# Side-chain swaps in a minibinder against bacterial Dps

The target is DNA protection during starvation protein (Dps), a ferritin-like bacterial protein that shields DNA under stress. The site is a largely helical surface formed by two stretches that lie far apart in the sequence.

Target sequence: MHKTRNDLPLKTRTAVCKLLNERLSDLIDLKLQTKQAHWNVKGPSFIALHELFDEIAAVLEPLIDSTAERITALGGIAEGTVPVIAKRSSLEAYPLNIADGLDHVEALASAFGVAGKATRKSIDEADELGDADTADLFTGASRELDKQLWFLEAHLQADQ

Starting minibinder, 71 residues: GMGNLTPEQRQTRDHYLMIVAMDAELRARFGDEPRLAGLYAFYDRILERWAARLRRFLSDGDIEAVADAVR

Structure prediction before any mutation:
Amino acid sequence: MHKTRNDLPLKTRTAVCKLLNERLSDLIDLKLQTKQAHWNVKGPSFIALHELFDEIAAVLEPLIDSTAERITALGGIAEGTVPVIAKRSSLEAYPLNIADGLDHVEALASAFGVAGKATRKSIDEADELGDADTADLFTGASRELDKQLWFLEAHLQADQ
Amino acid sequence: GMGNLTPEQRQTRDHYLMIVAMDAELRARFGDEPRLAGLYAFYDRILERWAARLRRFLSDGDIEAVADAVR
């Protein structure tokens, strides 16, 4: 931990930075999985989903950035490179054997569900640790992940 | 006219029609759902972008006709 005039106790800042780095790894992996879907989607809904997935990946970028910057504002080190993410991310591996647009939507919805659940739990954990500002940050991220999941899932039931 | 589109022009038309079809399906299923306003705005933006590409070789009337065929 770097020295700072931030008034939160060192023990709180250390624990919250660990939590933030866990969610940072999830968000970076989720963005890469969303780009994976964007690059590889095929089928009848290809072009709409191709563009939607790129828009969703762009929505994740400010969430990643604010999570990383909260870490550094607390005196921590944001750990956002591939070797760290590969070990720390709670997401499943993205399937490499799918092509159809709705299969990609299903896989991303599953990944957004996992990331959303972890982020929602982290609201309570940050609050319990005594950092209400990080809990608020996770609340905003949680709402955004819920919205993107809602947009994805709308496509799964288009022909009911 | 649509009689002698190049392979590239046909692909552009077909991409536009795929977007029209999904947009129509979502709106038919969910109506004016407020939580999907952002998704509907996304579809409006891409439909206009692809319609602009079609206007390079189709009239507005032709574009509307092909869209109506899938709605």
């Amino acid at each position: 931990m770097h020295k700072t005039r931030n008034d939160l106790p060192l023990k709180t800042r250390t624990a919250v930075c660990k939590l933030l780095n866990e969610r940072l790894s999830d968000l970076i992996d989720l963005k890469l999985q969303t780009k994976q879907a964007h690059w590889n989607v095929k089928g009848p809904s290809f072009i709409a989903l191709h563009e939607l997935f790129d828009e969703i990946a762009a929505v994740l970028e400010p969430l990643i950035d604010s999570t990383a910057e909260r870490i550094t504002a607390l005196g921590g080190i944001a750990e956002g490179t591939v070797p760290v993410i590969a070990k720390r991310s709670s997401l499943e591996a993205y399937p490499l054997n799918i092509a159809d647009g709705l299969d990609h939507v299903e896989a991303l919805a599953s990944a957004f569900g996992v990331a959303g659940k972890a982020t929602r739990k982290s609201i309570d954990e940050a609050d319990e640790l005594g950092d209400a500002d990080t809990a608020d940050l996770f609340t905003g991220a949680s709402r955004e992940l819920d919205k993107q999941l809602w947009f994805l899932e709308a496509h799964l039931q288009a022909d009911q | 006219g649509m009689g002698n589109l190049t392979p590239e022009q046909r692909q552009t038309r077909d991409h536009y029609l795929m977007i029209v079809a999904m947009d129509a399906e979502l709106r038919a299923r969910f109506g004016d759902e407020p939580r999907l306003a952002g998704l509907y705005a996304f579809y409006d933006r891409i439909l206009e972008r692809w319609a602009a590409r079609l206007r390079r070789f189709l009239s507005d009337g032709d574009i509307e006709a092909v869209a109506d065929a899938v709605r």

One stretch of the target offers the nonpolar I47, A48 and L52 beside the acidic E51 and E55. The other, near the C-terminus, offers W150, F151, A154 and H155. The binder meets them with its first two helices and the loop between them.

All structures and binding outcomes here are computed predictions, and experiments might tell a different story. Each variant is compared with the parent sequence, meaning the best design up to that point.

## Variant 1: H15->F

Binder H15, in helix 1, rests against target I47. With phenylalanine in its place, the design ranks far worse and has no reliable predicted pose. A nonpolar ring might seem a natural partner for isoleucine, and there are no contacts to show why it fails.

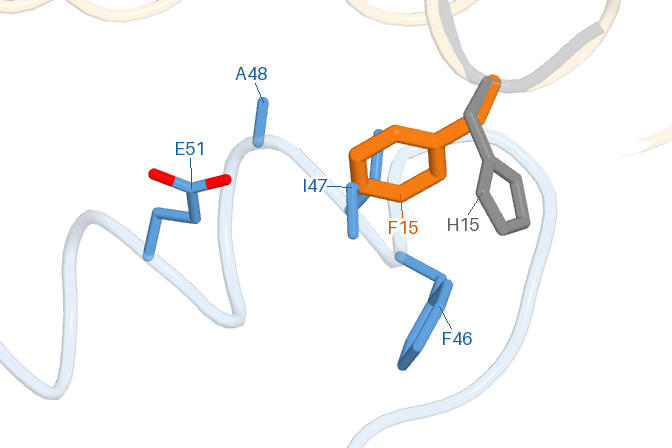
H15->F laid onto the parent's pose near target F46, I47, A48 and E51, with the old side chain gray, the new one orange and target residues blue. These views use one predicted model apiece and draw its polar contacts as dashes; the description keeps to bonds found in a majority of the models.

## Variant 2: R29->H

Further along helix 1, binder R29 lies against target Q157. The histidine variant ranks far worse. H29 touches target A158 instead, so the short, rigid side chain may lack the reach that arginine has here.

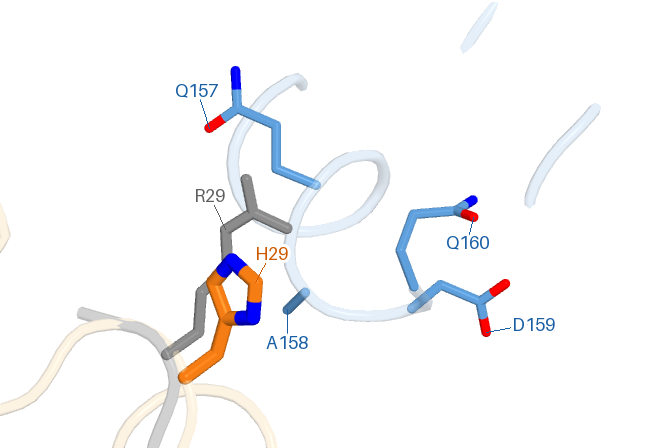
R29->H beside target Q157, A158, D159 and Q160.

## Variant 3: M22->S

Serine replaces binder M22, a helix 1 residue in contact with target H155. The ranking hardly moves, and the parent sequence keeps methionine. S22 only grazes target S45 and A48, which suggests that the methionine contact contributes little in this background.

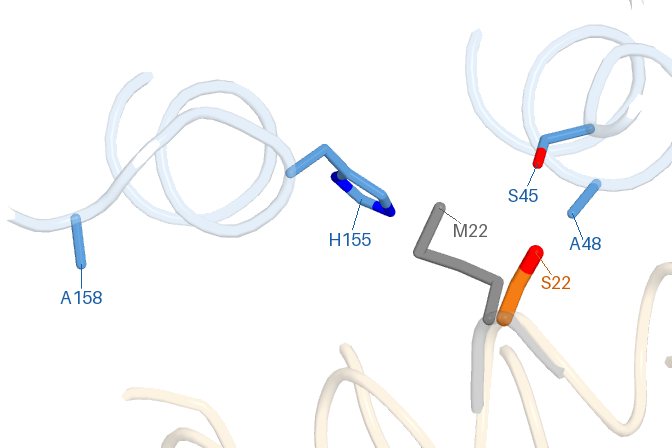
M22->S with target S45, A48, H155 and A158.

## Variant 4: L39->E

In helix 2, binder L39 sits against the rings of target F151 and H155. Glutamate here ranks far worse, and the binder can no longer be placed with confidence. A likely reason is the cost of pulling a charged group out of water into a spot suited to a hydrocarbon.

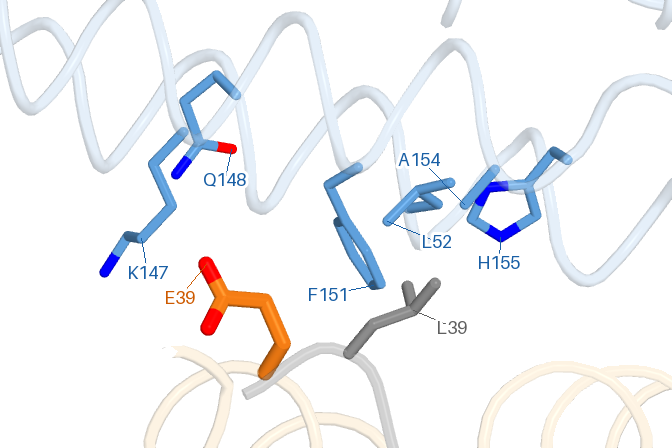
L39->E among target L52, K147, F151 and H155.

## Variant 5: M18->V + W50->Y

Binder M18 in helix 1 touches target P44, while binder W50 in helix 2 leans on target I47 and hydrogen-bonds to E51. Swapped together, they give a variant that ranks better and becomes the parent sequence.

V18 now meets target S45 and I47, and Y50 keeps a hydrogen bond to E51. The smaller side chains may fit more easily around I47, though neither swap can be credited alone.

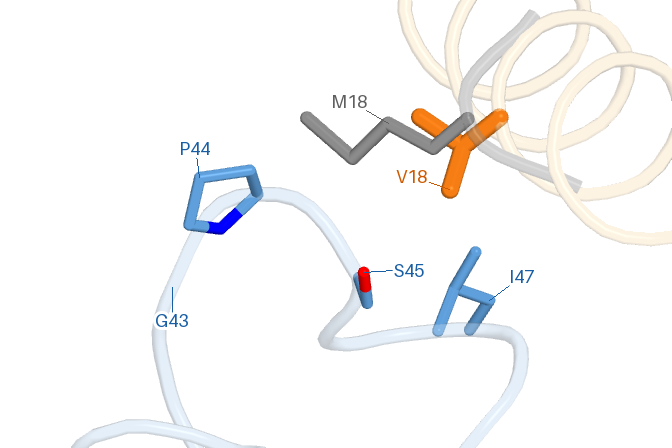
M18->V near target G43, P44, S45 and I47.

## Variant 6: E25->R + F30->Y

Both swaps fall in helix 1. Binder E25 touches target A158 and sits near the like-charged D159, while binder F30 contacts target A154 and Q157. The pair ranks better, and both swaps are carried forward.

R25 only brushes A158 and D159. Y30 stays on A154 and adds a hydrogen bond to its backbone. Elsewhere, binder R29 lets go of target Q157, and binder Y43 of target A48. The gain could reflect relief of charge repulsion, the new hydrogen bond, or both.

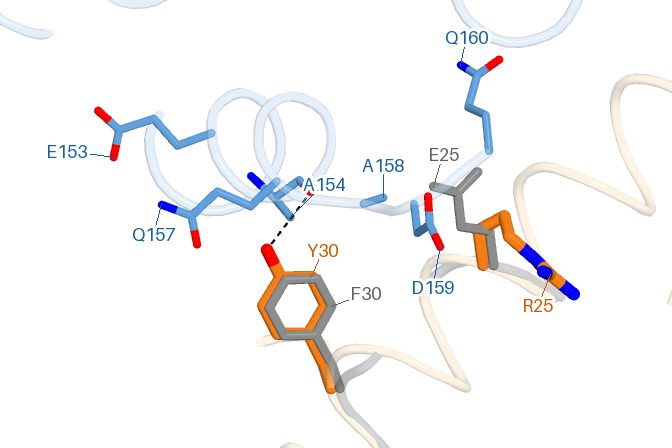
E25->R + F30->Y with target A154, Q157, A158 and D159.

## Variant 7: I19->Y + L39->S

Binder I19 in helix 1 covers target I47 and A48, and binder L39 covers target F151 and H155. This combination ranks far worse, with no trustworthy pose. Tyrosine may crowd the first patch, or serine may leave the second uncovered, but the effects cannot be separated.

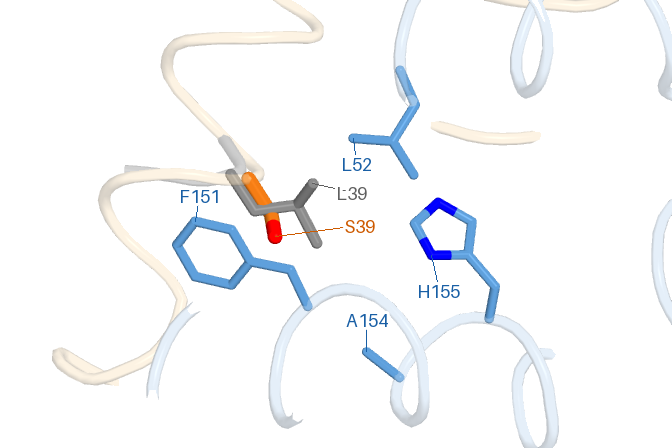
L39->S laid onto the parent's pose, with target L52, F151, A154 and H155.

## Variant 8: L26->H + R35->V

Binder L26 in helix 1 nestles among target A154, H155 and A158, and binder R35 in the loop lies on target W150. The result ranks far worse than the parent sequence.

H26 still touches A154 and H155 and even hydrogen-bonds to the latter. V35 stays on W150, and binder R29 gains a hydrogen bond to the backbone of target Q157. These contacts do not explain the drop, although burying a polar ring can cost more than a hydrogen bond repays.

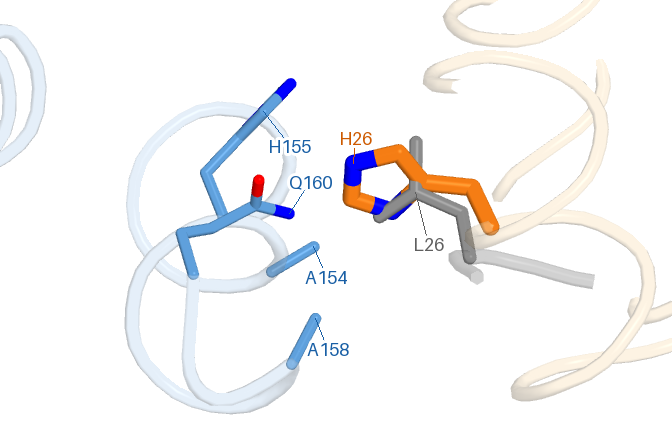
L26->H beside target A154, H155 and A158.

## Variant 9: Y30->F + Y43->F

Two binder tyrosines lose their hydroxyls: Y30, which hydrogen-bonds to the backbone of target A154, and Y43 in helix 2, which hydrogen-bonds to target H155. Without them the design ranks far worse.

F30 lies against target A154 and Q157, whereas F43 scarcely reaches A48 and H155. At least one of the hydroxyls probably matters, but this variant alone cannot say which.

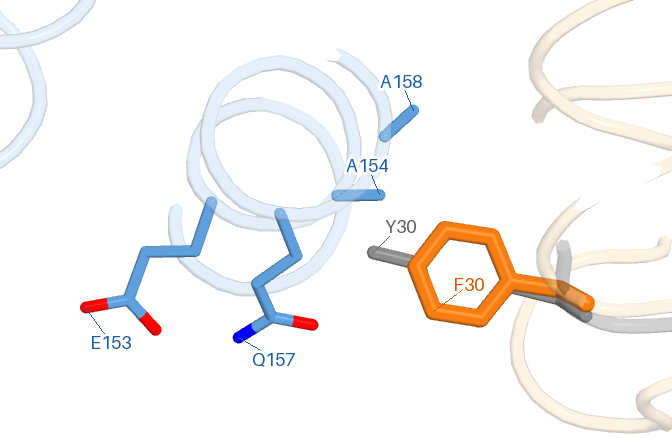
Y30->F with target E153, A154, Q157 and A158.

## Variant 10: G38->L

Binder G38, in helix 2, makes only glancing contact with target F151. Giving it a leucine side chain produces a variant that ranks far worse. Yet L38 settles against F151, and binder Y43 regains target A48. The contacts leave the loss unexplained, a reminder that touching more of the target need not improve predicted binding.

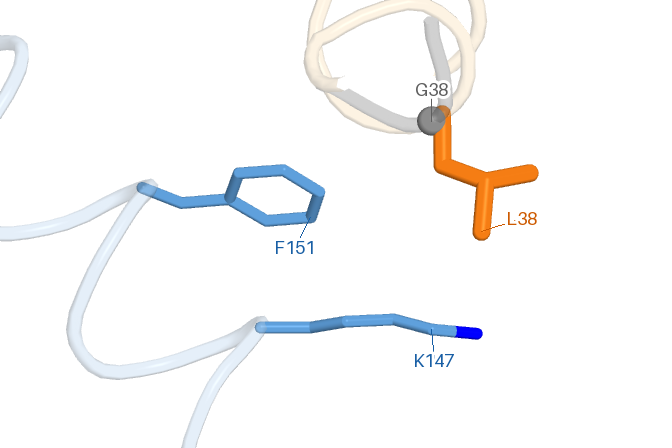
G38->L next to target K147 and F151.

## Variant 11: L26->F

Phenylalanine replaces binder L26 against target A154, H155 and A158. This variant ranks far worse. F26 keeps the same partners, but binder I19 loses target A48 and binder M22 loses target H155. The bulkier ring plausibly props helix 1 away from the surface.

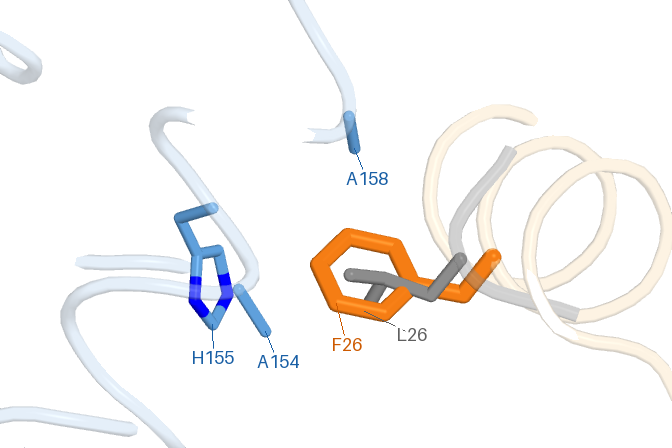
L26->F among target A154, H155 and A158.

## Variant 12: R49->L

Binder R49, in helix 2, forms a salt bridge with target E51. Leucine ranks about level with it, so arginine stays.

L49 has no lasting contact with the target. Binder L36 shifts from target W150 to A154, and binder Y43 picks up target A48. The salt bridge may be worth little, as is common where water competes for the charges, or these shifts may offset its loss.

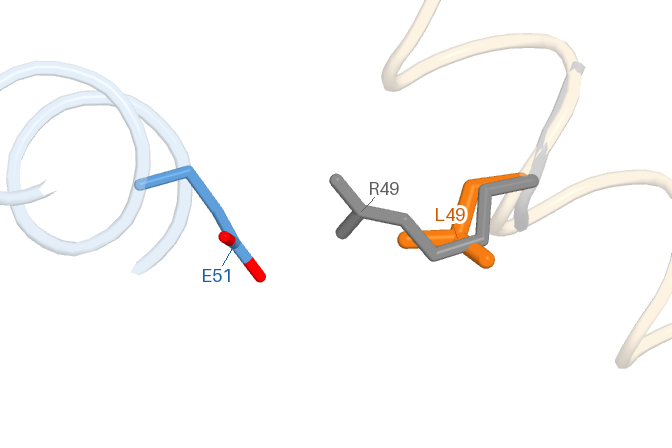
R49->L near target E51.

## Variant 13: Y30->F + E33->H

Binder Y30 rests on target A154 and bonds to its backbone, while binder E33 in the loop just skims target W150. The variant ranks much the same as the parent sequence and is not adopted.

F30 contacts A154 and Q157, and H33 lies against W150. Unless histidine is compensating, the Y30 hydroxyl looks dispensable, which points to Y43->F as the likelier cause of the drop in variant 9.

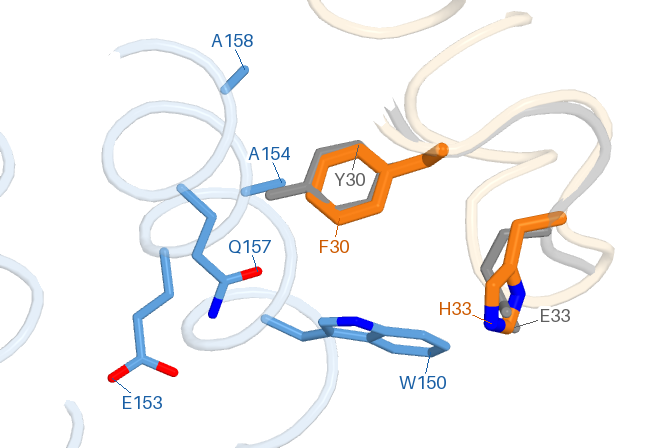
Y30->F + E33->H with target W150, A154 and Q157.

## Variant 14: F42->M

Binder F42, in helix 2, presses against target E51, L52 and E55. Methionine ranks better and enters the parent sequence.

M42 keeps L52 and E55, leaves E51, and reaches target I56 and F151. Binder Y43 gains packing against target L52 and H155, and binder I46 against E55, although binder L26 loses A154. This swap stands alone, so the credit is its own. A flexible chain probably follows the nonpolar surface between the two target stretches better than a rigid ring does.

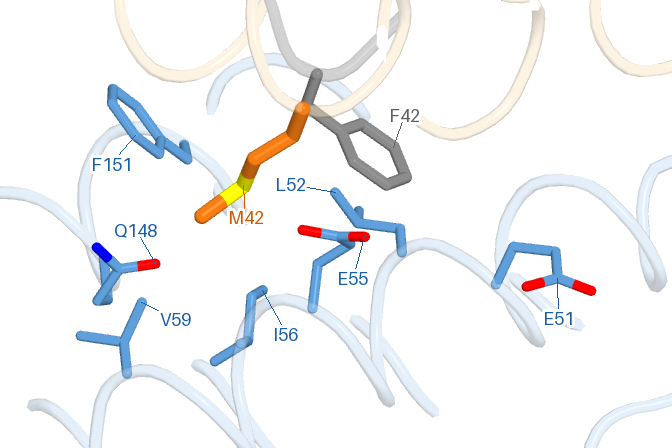
F42->M among target E51, L52, E55, I56 and F151.

## Variant 15: V18->Q + Y30->F

Binder V18 touches target S45 and I47, and binder Y30 holds target A154 through packing and a backbone hydrogen bond. Swapping both leaves the rank essentially unchanged, and the parent sequence stands.

Q18 retains I47, F30 retains its packing on A154, and binder L26 returns to A154. Position 18 appears tolerant, and the ring at 30 again seems able to manage without its hydroxyl.

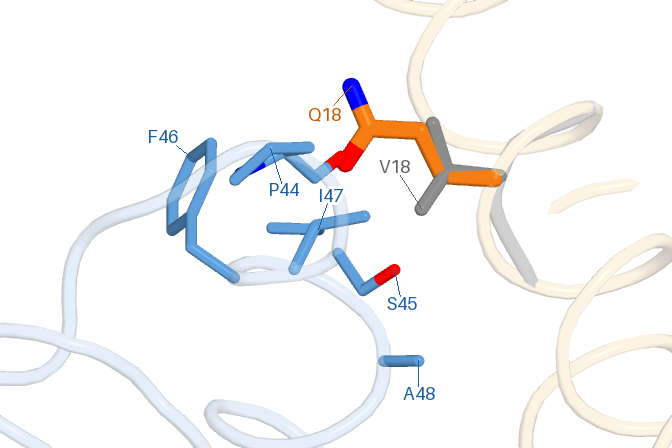
V18->Q near target P44, S45 and I47.

## Variant 16: Y50->W

Binder Y50 now lies against target I47 and E51 and hydrogen-bonds to E51. Restoring the original tryptophan ranks about the same, so tyrosine is kept.

W50 touches both residues without the hydrogen bond. Binder H15 gains target F46, while binder M42 and Y43 give up packing on L52, and Y43 on H155 as well. Either aromatic side chain seems adequate here.

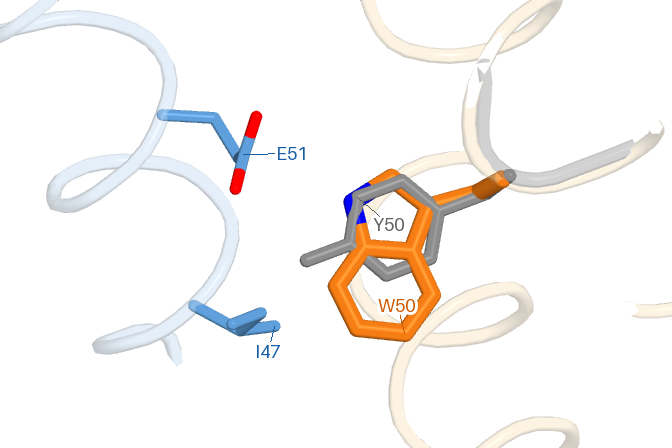
Y50->W beside target I47 and E51.

## Variant 17: Y30->T + R35->F

Threonine replaces binder Y30 on target A154, and phenylalanine replaces binder R35 on target W150. Together they rank far worse.

F35 remains on W150, but T30 finds no stable partner. Binder M22, L26 and Y43 all lose their packing on target H155, even as L26 regains A154 and binder R29 bonds to the backbone of A158. Losing the ring at 30 may loosen this region. However, both variants that replace R35 fare badly, so that swap may be responsible too.

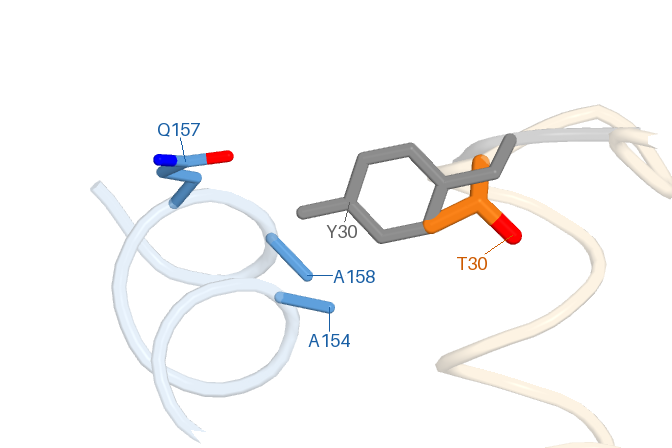
Y30->T with target A154, Q157 and A158.

## Variant 18: L39->F + R49->N

Binder L39 sits on target F151 and H155, and binder R49 now forms salt bridges with both E51 and E55. With these swaps, the design ranks far worse.

F39 keeps F151 but trades H155 for target K147 and Q148, and N49 makes no consistent contact. Binder L36 loses F151, and the packing of binder Y43 moves from L52 and H155 to F151. Since R49->L is tolerated, the oversized ring at 39 is the likelier cause, though it is not tested alone.

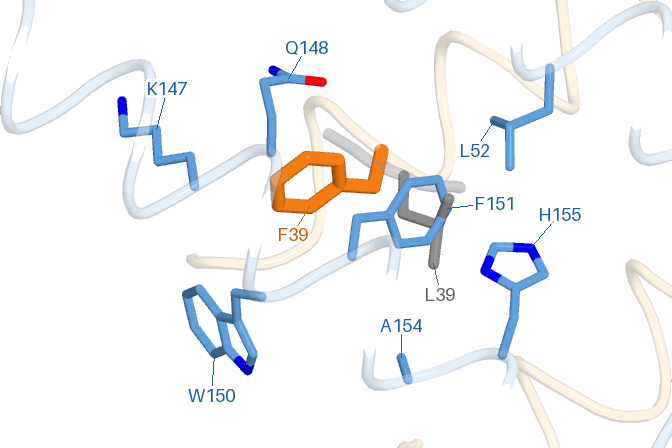
L39->F among target K147, Q148, F151 and H155.

## The resulting design

The best design is variant 14, which carries M18->V + E25->R + F30->Y + F42->M + W50->Y. It ranks far better than the start, and its interface is predicted with confidence.

Final sequence: GMGNLTPEQRQTRDHYLVIVAMDARLRARYGDEPRLAGLYAMYDRILERYAARLRRFLSDGDIEAVADAVR

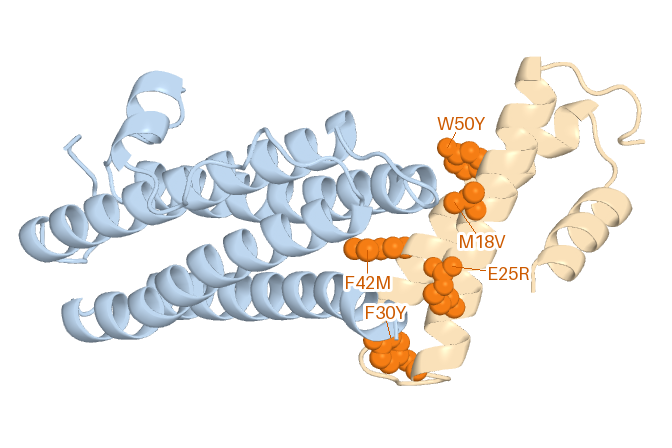
The whole final complex, with the target pale blue, the binder pale orange and side chains that differ from the start as orange spheres.

## What this target wants from a binder

The predictions favor medium-sized nonpolar side chains over target L52, F151 and H155. On the binder, that means leucine at 26 and 39 and a flexible methionine at 42, with Y43 supplying a hydrogen bond to H155 that appears important. An aromatic ring at binder position 30 suits target A154, and binder R35 and L36 cover target W150.

Around target I47, the favored design keeps binder H15 and I19, with more freedom at 18 and either tyrosine or tryptophan at 50. Binder R45 and R49 complement the target's acidic E51 and E55 patch, though R49 appears replaceable. Near the target's C-terminus, arginine is preferred to histidine at binder position 29, and avoiding an acid at 25 may help.

The predictions disfavor phenylalanine at binder position 15 or 26, leucine in place of G38, and glutamate at 39. Every variant that replaces L26 or L39 ranks far worse, whether the substitute is polar or bulkier. On this surface, a close fit seems to serve predicted binding better than added bulk.